The target is a bacterial DUF4258 domain-containing protein.

Target sequence: MGEIKAFKMTRERFEKLVNRLAADSSNITFINNCTHGDWERAVNYRQMLVCLQKGSVLSDPRWDEESQTHIGNMGRFHAGQDIVLEIALEKKQHLYVINVCQ

Starting nanobody sequence: QVQLVETGGGLVQPGGSLRLSCTASGFTFSKKYMYWVRQAPGKGLEWLSGINYDGIIKSYARSVKGRFTISRDNAKNTLYLQMNSLQPDDTAVYFCVKTDFSLKTKESEFYWGQGTQVTVSS

This is the structural model for those sequences.
């Protein structure tokens, strides 16, 4: 039997928290090396911010023991520009964008 | 101790296929984003594909989209890359890559396997 967590971060709760926190850019940190290869050149901060504010959570968030954060995804599919962000959520108060992919 | 071991490389004719595997140990594979990266002779690193922890979200560089398929088997701690329609330009060393985000440093660190050679020639 695996470890039982005290509470579960649902997709809905994660999405609401991300949308709310992203309304204030001081709650967001974009990690210096969060983009790679082709998608590094195709995605800018405005696209990432809109994804955080208006995007959808695509898979269940998970607790990450190493970073001590909930890690999840946020995606927005708009006008031929599909973007998915990997996000670490610190204590319901801060967002770290740790990966950007298409 | 994080270890990533790639296998499945080799010599193949243009138009052929190969399936690469990456066996992971020393971390909780099922909770980590994984990537494939290649380096052709005399060239820089090219990030090819990524897959999230449960395998639902996959991404591809334009150079391989439609020809390569990333997948994972979390029960076997193994990452895969199915490569179809291979061309001479796909000749490279292929690496399996794992990243860790550190809240302490606020940076991601990258862990690499040793790589497996893929050679496409007639």
């Amino acid at each position: 039997m695996g470890e039982i967590k005290a509470f579960k971060m649902t997709r809905e709760r994660f999405e609401k928290l991300v949308n709310r926190l992203a309304a204030d850019s001081s709650n967001i940190t974009f990690i210096n090396n969060c983009t790679h290869g082709d998608w590094e050149r195709a995605v800018n901060y405005r696209q990432m911010l809109v994804c955080l504010q208006k995007g959808s959570v695509l898979s269940d968030p998970r607790w990450d023991e190493e970073s001590q954060t909930h890690i999840g995804n946020m995606g927005r599919f708009h006008a031929g520009q599909d973007i998915v962000l990997e996000i670490a959520l610190e204590k319901k108060q801060h967002l770290y964008v740790i990966n950007v992919c298409q | 101790q994080v270890q990533l071991v790639e296998t499945g490389g080799g010599l193949v004719q243009p138009g052929g296929s190969l399936r690469l595997s990456c066996t992971a140990s020393g971390f909780t594979f099922s909770k980590k984003y994984m990537y494939w990266v290649r380096q052709a002779p005399g060239k820089g690193l090219e990030w090819l594909s990524g897959i999230n922890y449960d395998g639902i979200i996959k991404s591809y560089a334009r150079s391989v989209k439609g020809r390569f398929t990333i997948s994972r088997d979390n029960a076997k701690n193994t990452l895969y890359l199915q490569m179809n329609s291979l061309q001479p330009d796909d000749t490279a060393v292929y690496f399996c890559v794992k990243t860790d985000f550190s809240l302490k440093t606020k940076e991601s660190e990258f862990y690499w396997g040793q790589g497996t050679q893929v050679t496409v020639s007639s």

All structures and binding outcomes here are predictions from a computational model, and none has been measured in an experiment.

The first mutant carries p.Phe101Met in the nanobody's CDR3, and computed binding goes down sharply. Phe101 rests against target Ile31, Ala88, Tyr96 and Ile98, whereas the mutant has no reliable placement. Methionine is also hydrophobic, so this patch probably favors a broad, rigid ring over a flexible chain.

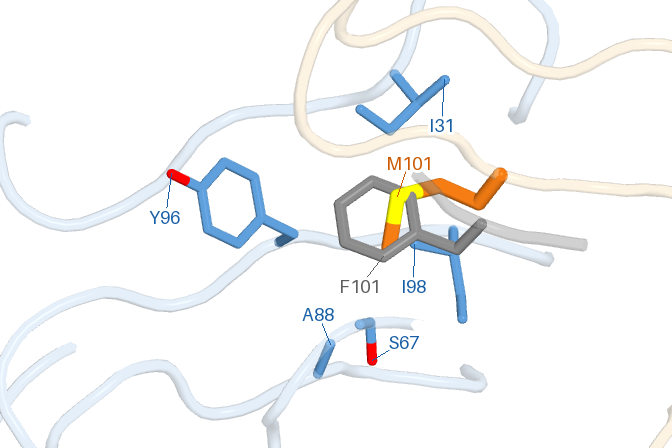
The p.Phe101Met swap is shown among target Ile31, Ala88, Tyr96 and Ile98, with the old side chain gray, the new one orange and target residues blue. Dashes in these pictures mark polar contacts in a single prediction; the description keeps to bonds found in a majority of the models.

In CDR1, p.Lys32Tyr is predicted to weaken binding greatly. Lys32 forms salt bridges with target Asp64 and Glu66, and with tyrosine no dependable complex emerges. A neutral ring cannot balance these acidic neighbors, which likely explains the loss.

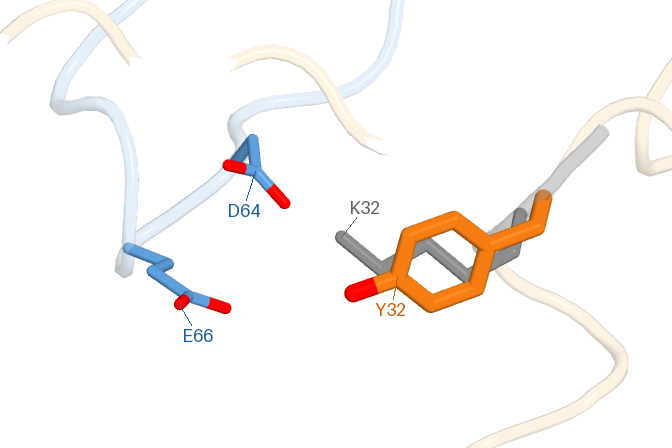
The p.Lys32Tyr swap is shown beside target Asp64 and Glu66.

The CDR2 swap p.Ile56Val leaves computed binding about level, so the parent sequence stays unchanged. Ile56 only grazes target Leu58 and Ser59, while valine settles against that serine. Elsewhere, binder Tyr35 shifts its packing from target Asn99 to His36, and binder Lys98 gains a salt bridge to target Glu66, with no evident net benefit.

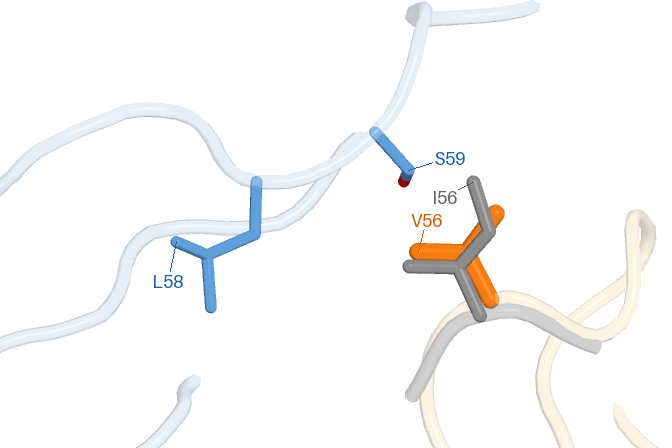
Target Leu58 and Ser59 appear next to p.Ile56Val.

Combining p.Tyr53Gln in CDR2 with p.Leu103Arg and p.Lys106Val in CDR3 sends computed binding far down. In the parent sequence, Tyr53 hydrogen-bonds to target Ser59 and the Asp60 backbone and leans on target Arg62. Leu103 lies against target Thr69, Glu90 and Tyr96, and binder Lys106 also meets that tyrosine. The mutant cannot be placed with confidence, and no swap can be singled out.

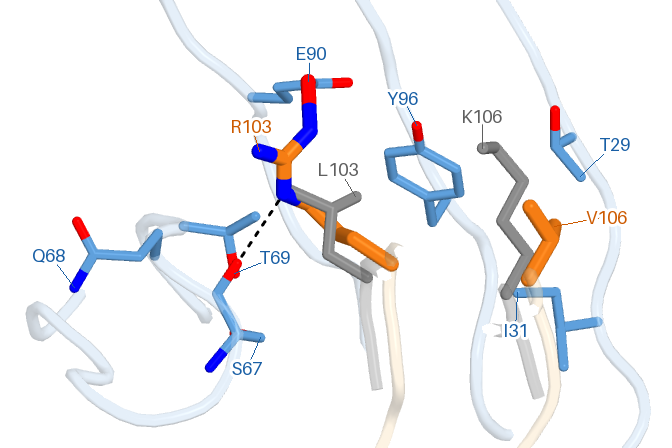
The p.Leu103Arg and p.Lys106Val swaps are drawn with target residues including Thr69, Glu90 and Tyr96.

With p.Ile56Ser, binding is predicted to weaken. The light contact of Ile56 with target Leu58 and Ser59 gives way to an uncertain binding mode. So marginal a contact hardly explains the drop, but because valine is tolerated, a branched, nonpolar side chain may help CDR2 hold its shape.

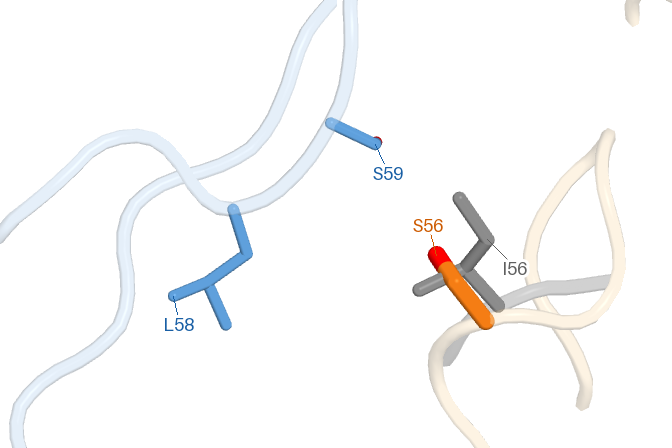
The p.Ile56Ser swap is shown near target Leu58 and Ser59.

The CDR3 swap p.Leu103Phe brings a large fall in computed binding. Leucine fits against target Thr69, Glu90 and Tyr96, but phenylalanine yields no convincing complex. Both are hydrophobic, which suggests that the ring is too bulky or too rigid for this spot.

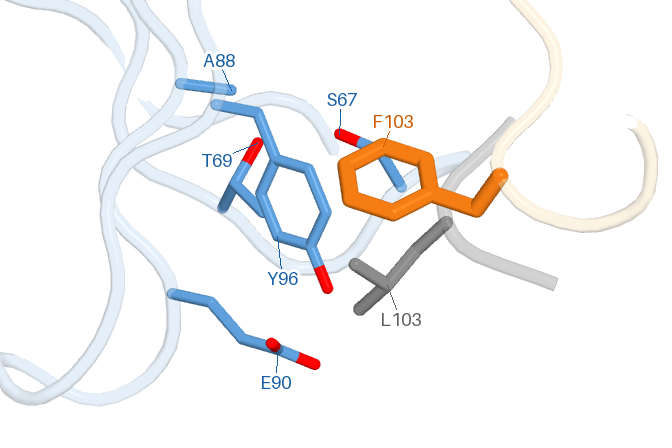
The p.Leu103Phe swap appears with target Ser67, Thr69, Ala88, Glu90 and Tyr96.

The next mutant changes each CDR through p.Tyr33His, p.Ile57Tyr and p.Phe101Leu, and computed binding falls steeply. Before the swaps, Tyr33 touches target Glu86; Ile57 nestles among target Leu58, Asn73 and Val84; and Phe101 covers the hydrophobic patch. No trustworthy arrangement is found afterward. Tyrosine may crowd position 57 and leucine may underfill position 101, but the effects cannot be separated.

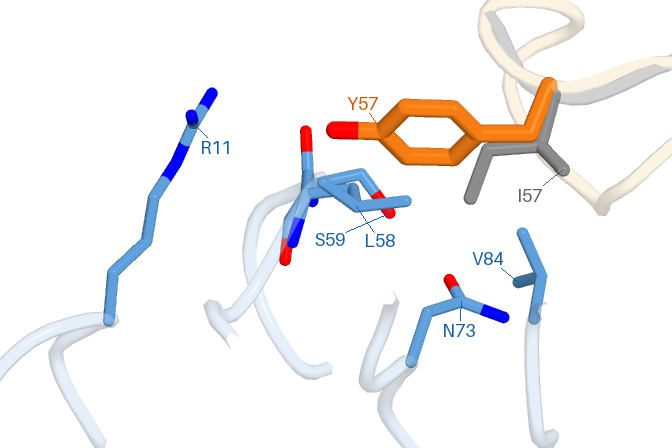
The p.Ile57Tyr swap, overlaid on the parent sequence's pose, is shown with target Leu58, Asn73 and Val84.

In CDR1, p.Lys31Gln is predicted to strengthen binding. Lys31 only brushes target Trp63, whereas glutamine lies against target Arg62. A neutral, polar side chain can presumably approach this arginine without the repulsion a lysine would meet. This mutant becomes the parent sequence.

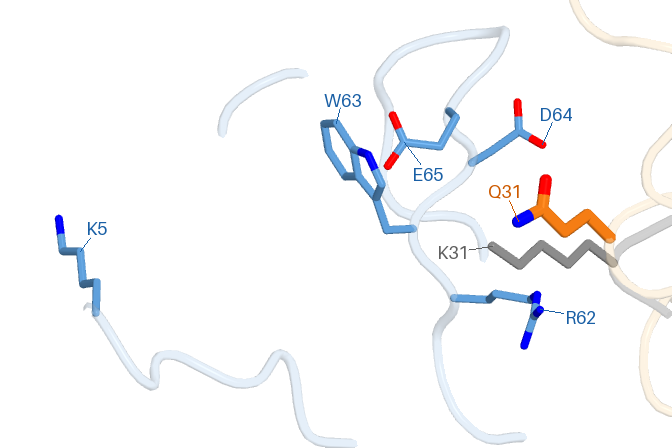
The p.Lys31Gln swap is drawn beside target Arg62, Trp63, Asp64 and Glu65.

Back in CDR3, p.Phe101Asp is predicted to weaken binding severely. The ring's contacts with target Ile31, Ala88, Tyr96 and Ile98 give way to an unreliable placement. Like methionine, aspartate lacks the ring, and burying its charge among nonpolar residues is probably costly as well.

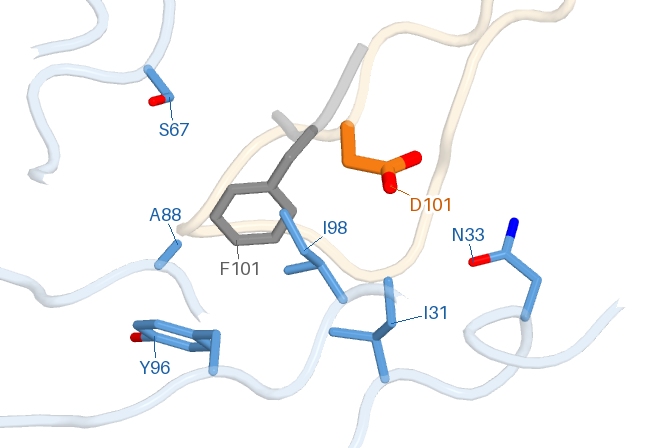
Target Ile31, Ala88, Tyr96 and Ile98 are shown around p.Phe101Asp.

When p.Tyr35Arg in CDR1 joins p.Leu103Glu and p.Ser108Ala in CDR3, computed binding goes down a long way. Beforehand, Tyr35 touches and hydrogen-bonds to target Asn99, Leu103 sits by target Glu90, and Ser108 makes a backbone hydrogen bond to target Asn33. The mutant's contacts are uncertain. Repulsion between the new glutamate and target Glu90 is plausible, though the other swaps may matter as much.

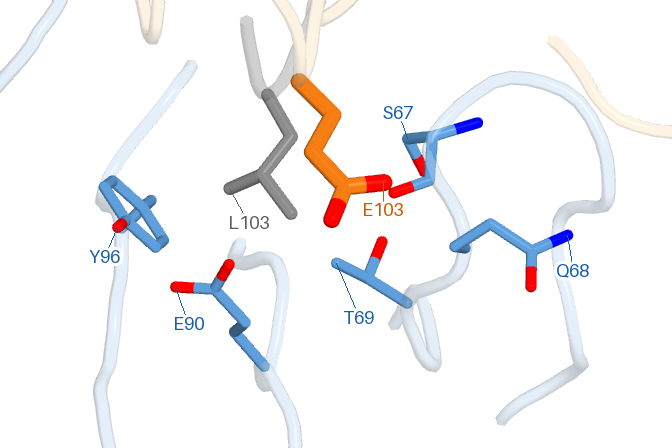
The p.Leu103Glu swap is shown with target Thr69, Glu90 and Tyr96.

A mutant with p.Asp54Met and p.Ser59Phe in CDR2 and p.Glu107Asp in CDR3 is predicted to bind far more weakly. The original residues only skim the target: Asp54 at target Ser59 and Asp60, binder Ser59 at target Trp39 and Cys101, and binder Glu107 at target Ile31, Asn32 and Asn33. No well-defined complex results. Losing such faint contacts does not explain this, although phenylalanine might lack room.

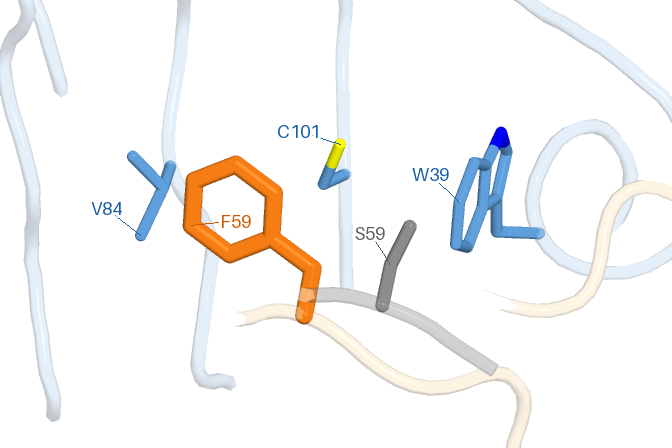
The p.Ser59Phe swap appears near target Trp39, Val84 and Cys101.

Together, p.Lys32Tyr, p.Ile56Val and p.Glu107Lys lower computed binding greatly. Binder Ile56 and Glu107 are peripheral, but Lys32 pairs with target Asp64 and Glu66, and the mutant finds no secure position. The tyrosine swap alone causes a large predicted loss, so it could account for this one, while the charge reversal's effect remains unknown.

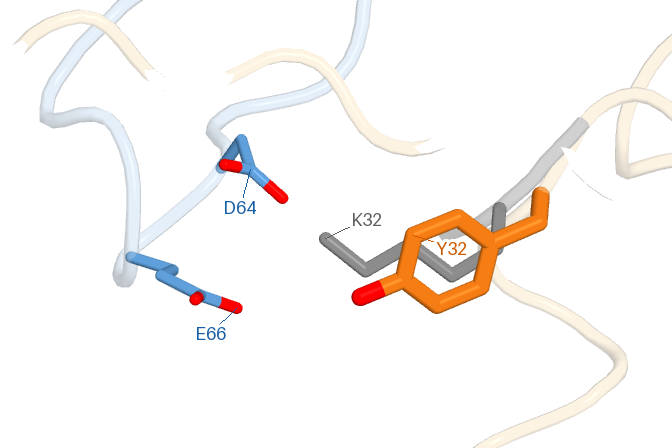
Target Asp64 and Glu66 are drawn next to p.Lys32Tyr.

Returning to CDR1, p.Gln31Arg is predicted to weaken binding. Glutamine rests on target Arg62, whereas arginine hydrogen-bonds to the target Trp63 backbone but puts its positive charge close to Arg62. Binder Tyr33 also loses contact with target Cys101. Repulsion seems to outweigh the new bond, consistent with glutamine also outperforming lysine here.

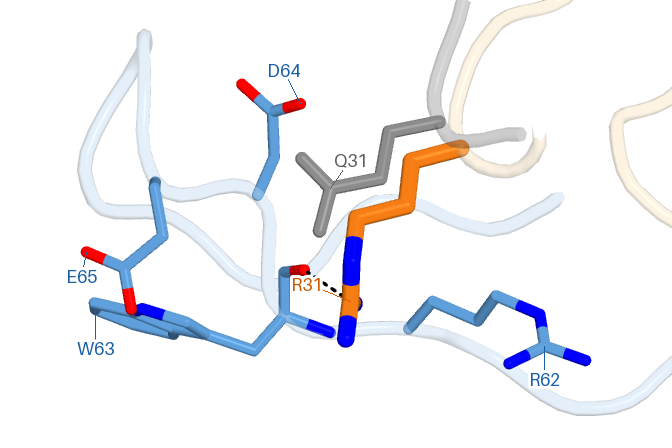
The p.Gln31Arg swap is shown with target Arg62, Trp63, Asp64 and Glu65.

With p.Tyr53Phe in CDR2, computed binding goes down. The ring still leans on target Arg62, but the hydrogen bonds to target Ser59 and the Asp60 backbone vanish. Binder Tyr33 also parts from target Cys101, and binder Ser108 loses its backbone bond to target Asn33. Only a hydroxyl is removed, so that group likely helps anchor the loop.

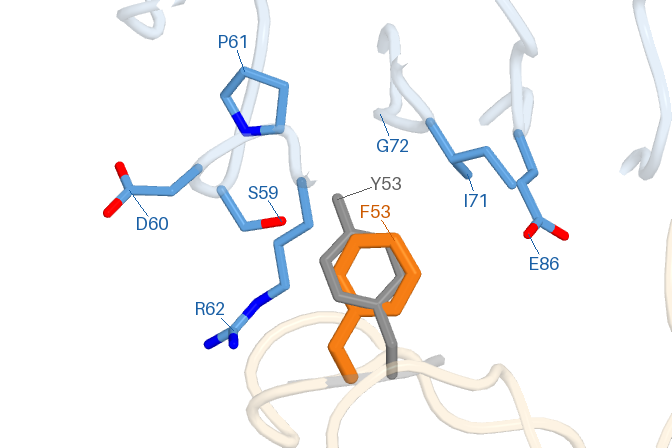
The p.Tyr53Phe swap appears with target residues including Ser59, Asp60 and Arg62.

The CDR3 swap p.Ser108Ile is predicted to strengthen binding greatly. Serine offers a backbone hydrogen bond to target Asn33, and isoleucine keeps it while pressing against target Ile31, Asn33 and Ile98. It probably extends the nonpolar cover supplied by binder Phe101. Elsewhere, binder Gln31 gains a hydrogen bond to the target Trp63 backbone and binder Tyr53 reaches target Glu86, though binder Asp100 nears the like-charged target Asp64. This mutant, which retains Gln31, becomes the parent sequence.

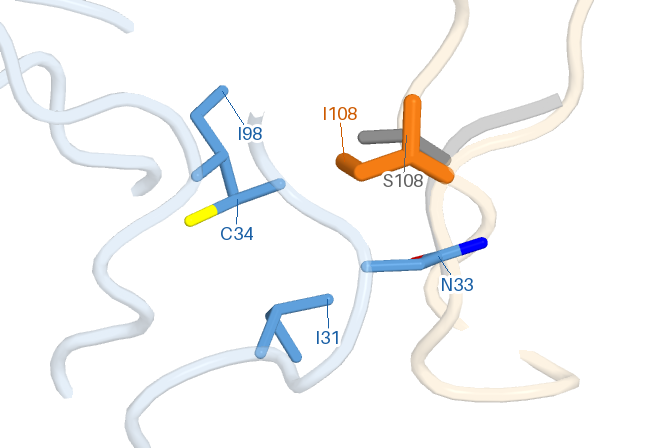
The p.Ser108Ile swap is drawn among target Ile31, Asn33, Cys34 and Ile98.

With p.Gln31Ser in CDR1 and p.Ile108Gln and p.Phe110Pro in CDR3, computed binding goes up. Ser31 stays against target Arg62 and trades glutamine's bonds to the target Trp63 and Glu65 backbones for packing and a hydrogen bond with target Asp64. Gln108 keeps both contacts with target Asn33, replacing the nonpolar packing with hydrogen bonds to target Asn99 and the Ile98 backbone. Phe110 touches target His36, whereas proline makes no lasting contact. Elsewhere, binder Thr28 gains hydrogen bonds to target Glu66; Tyr33 moves from target Glu86 to Cys101; Tyr53 also leaves Glu86; and Tyr35 loses its bond to target Asn99. The new polar contacts may outweigh the losses, but no single swap can take the credit. All three are kept.

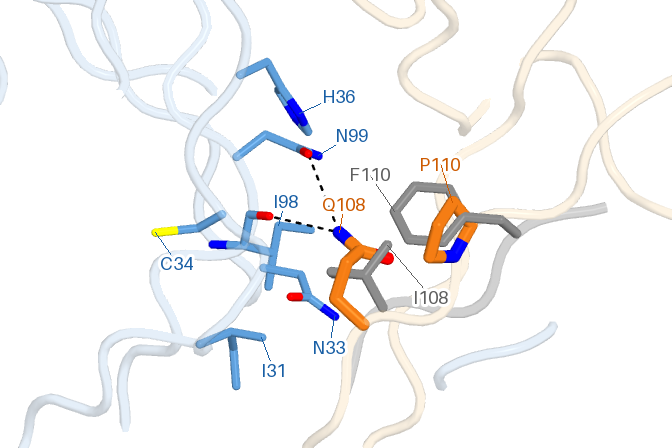
The p.Ile108Gln and p.Phe110Pro swaps are shown with target Asn33, His36, Ile98 and Asn99.

This last mutant is the best overall. It differs from the start by p.Lys31Ser, p.Ser108Gln and p.Phe110Pro, and it is predicted to bind far more strongly, with a confidently modelled interface.

Final nanobody sequence: QVQLVETGGGLVQPGGSLRLSCTASGFTFSSKYMYWVRQAPGKGLEWLSGINYDGIIKSYARSVKGRFTISRDNAKNTLYLQMNSLQPDDTAVYFCVKTDFSLKTKEQEPYWGQGTQVTVSS

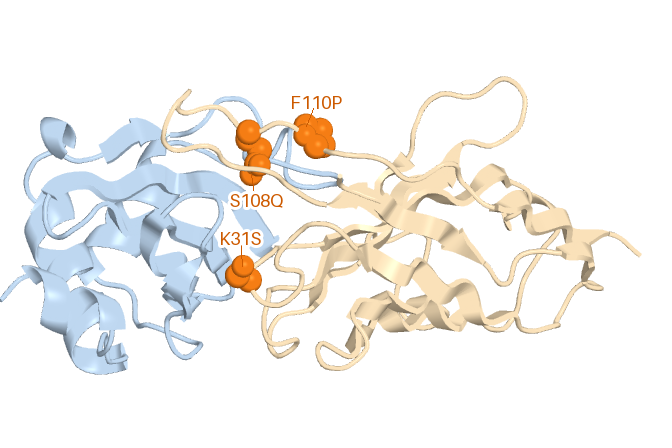
The whole final complex is shown with the target pale blue, the binder pale orange and side chains that differ from the start as orange spheres.

For this target, the predictions favor a binder with an aromatic Phe101 on the patch formed by target Ile31, Ala88, Tyr96 and Ile98, and a leucine nearby at 103. They also favor a positive Lys32 facing target Asp64 and Glu66, and a Tyr53 that keeps its hydroxyl. Binder position 31 does best neutral and polar, beside target Arg62. Position 108 benefits from reaching farther than serine, through isoleucine's packing or, in the final combination, glutamine's hydrogen bonds. Position 56 accepts isoleucine or valine. The predictions disfavor positive charge at 31, tyrosine at 32, serine at 56, methionine or aspartate at 101, and phenylalanine at 103.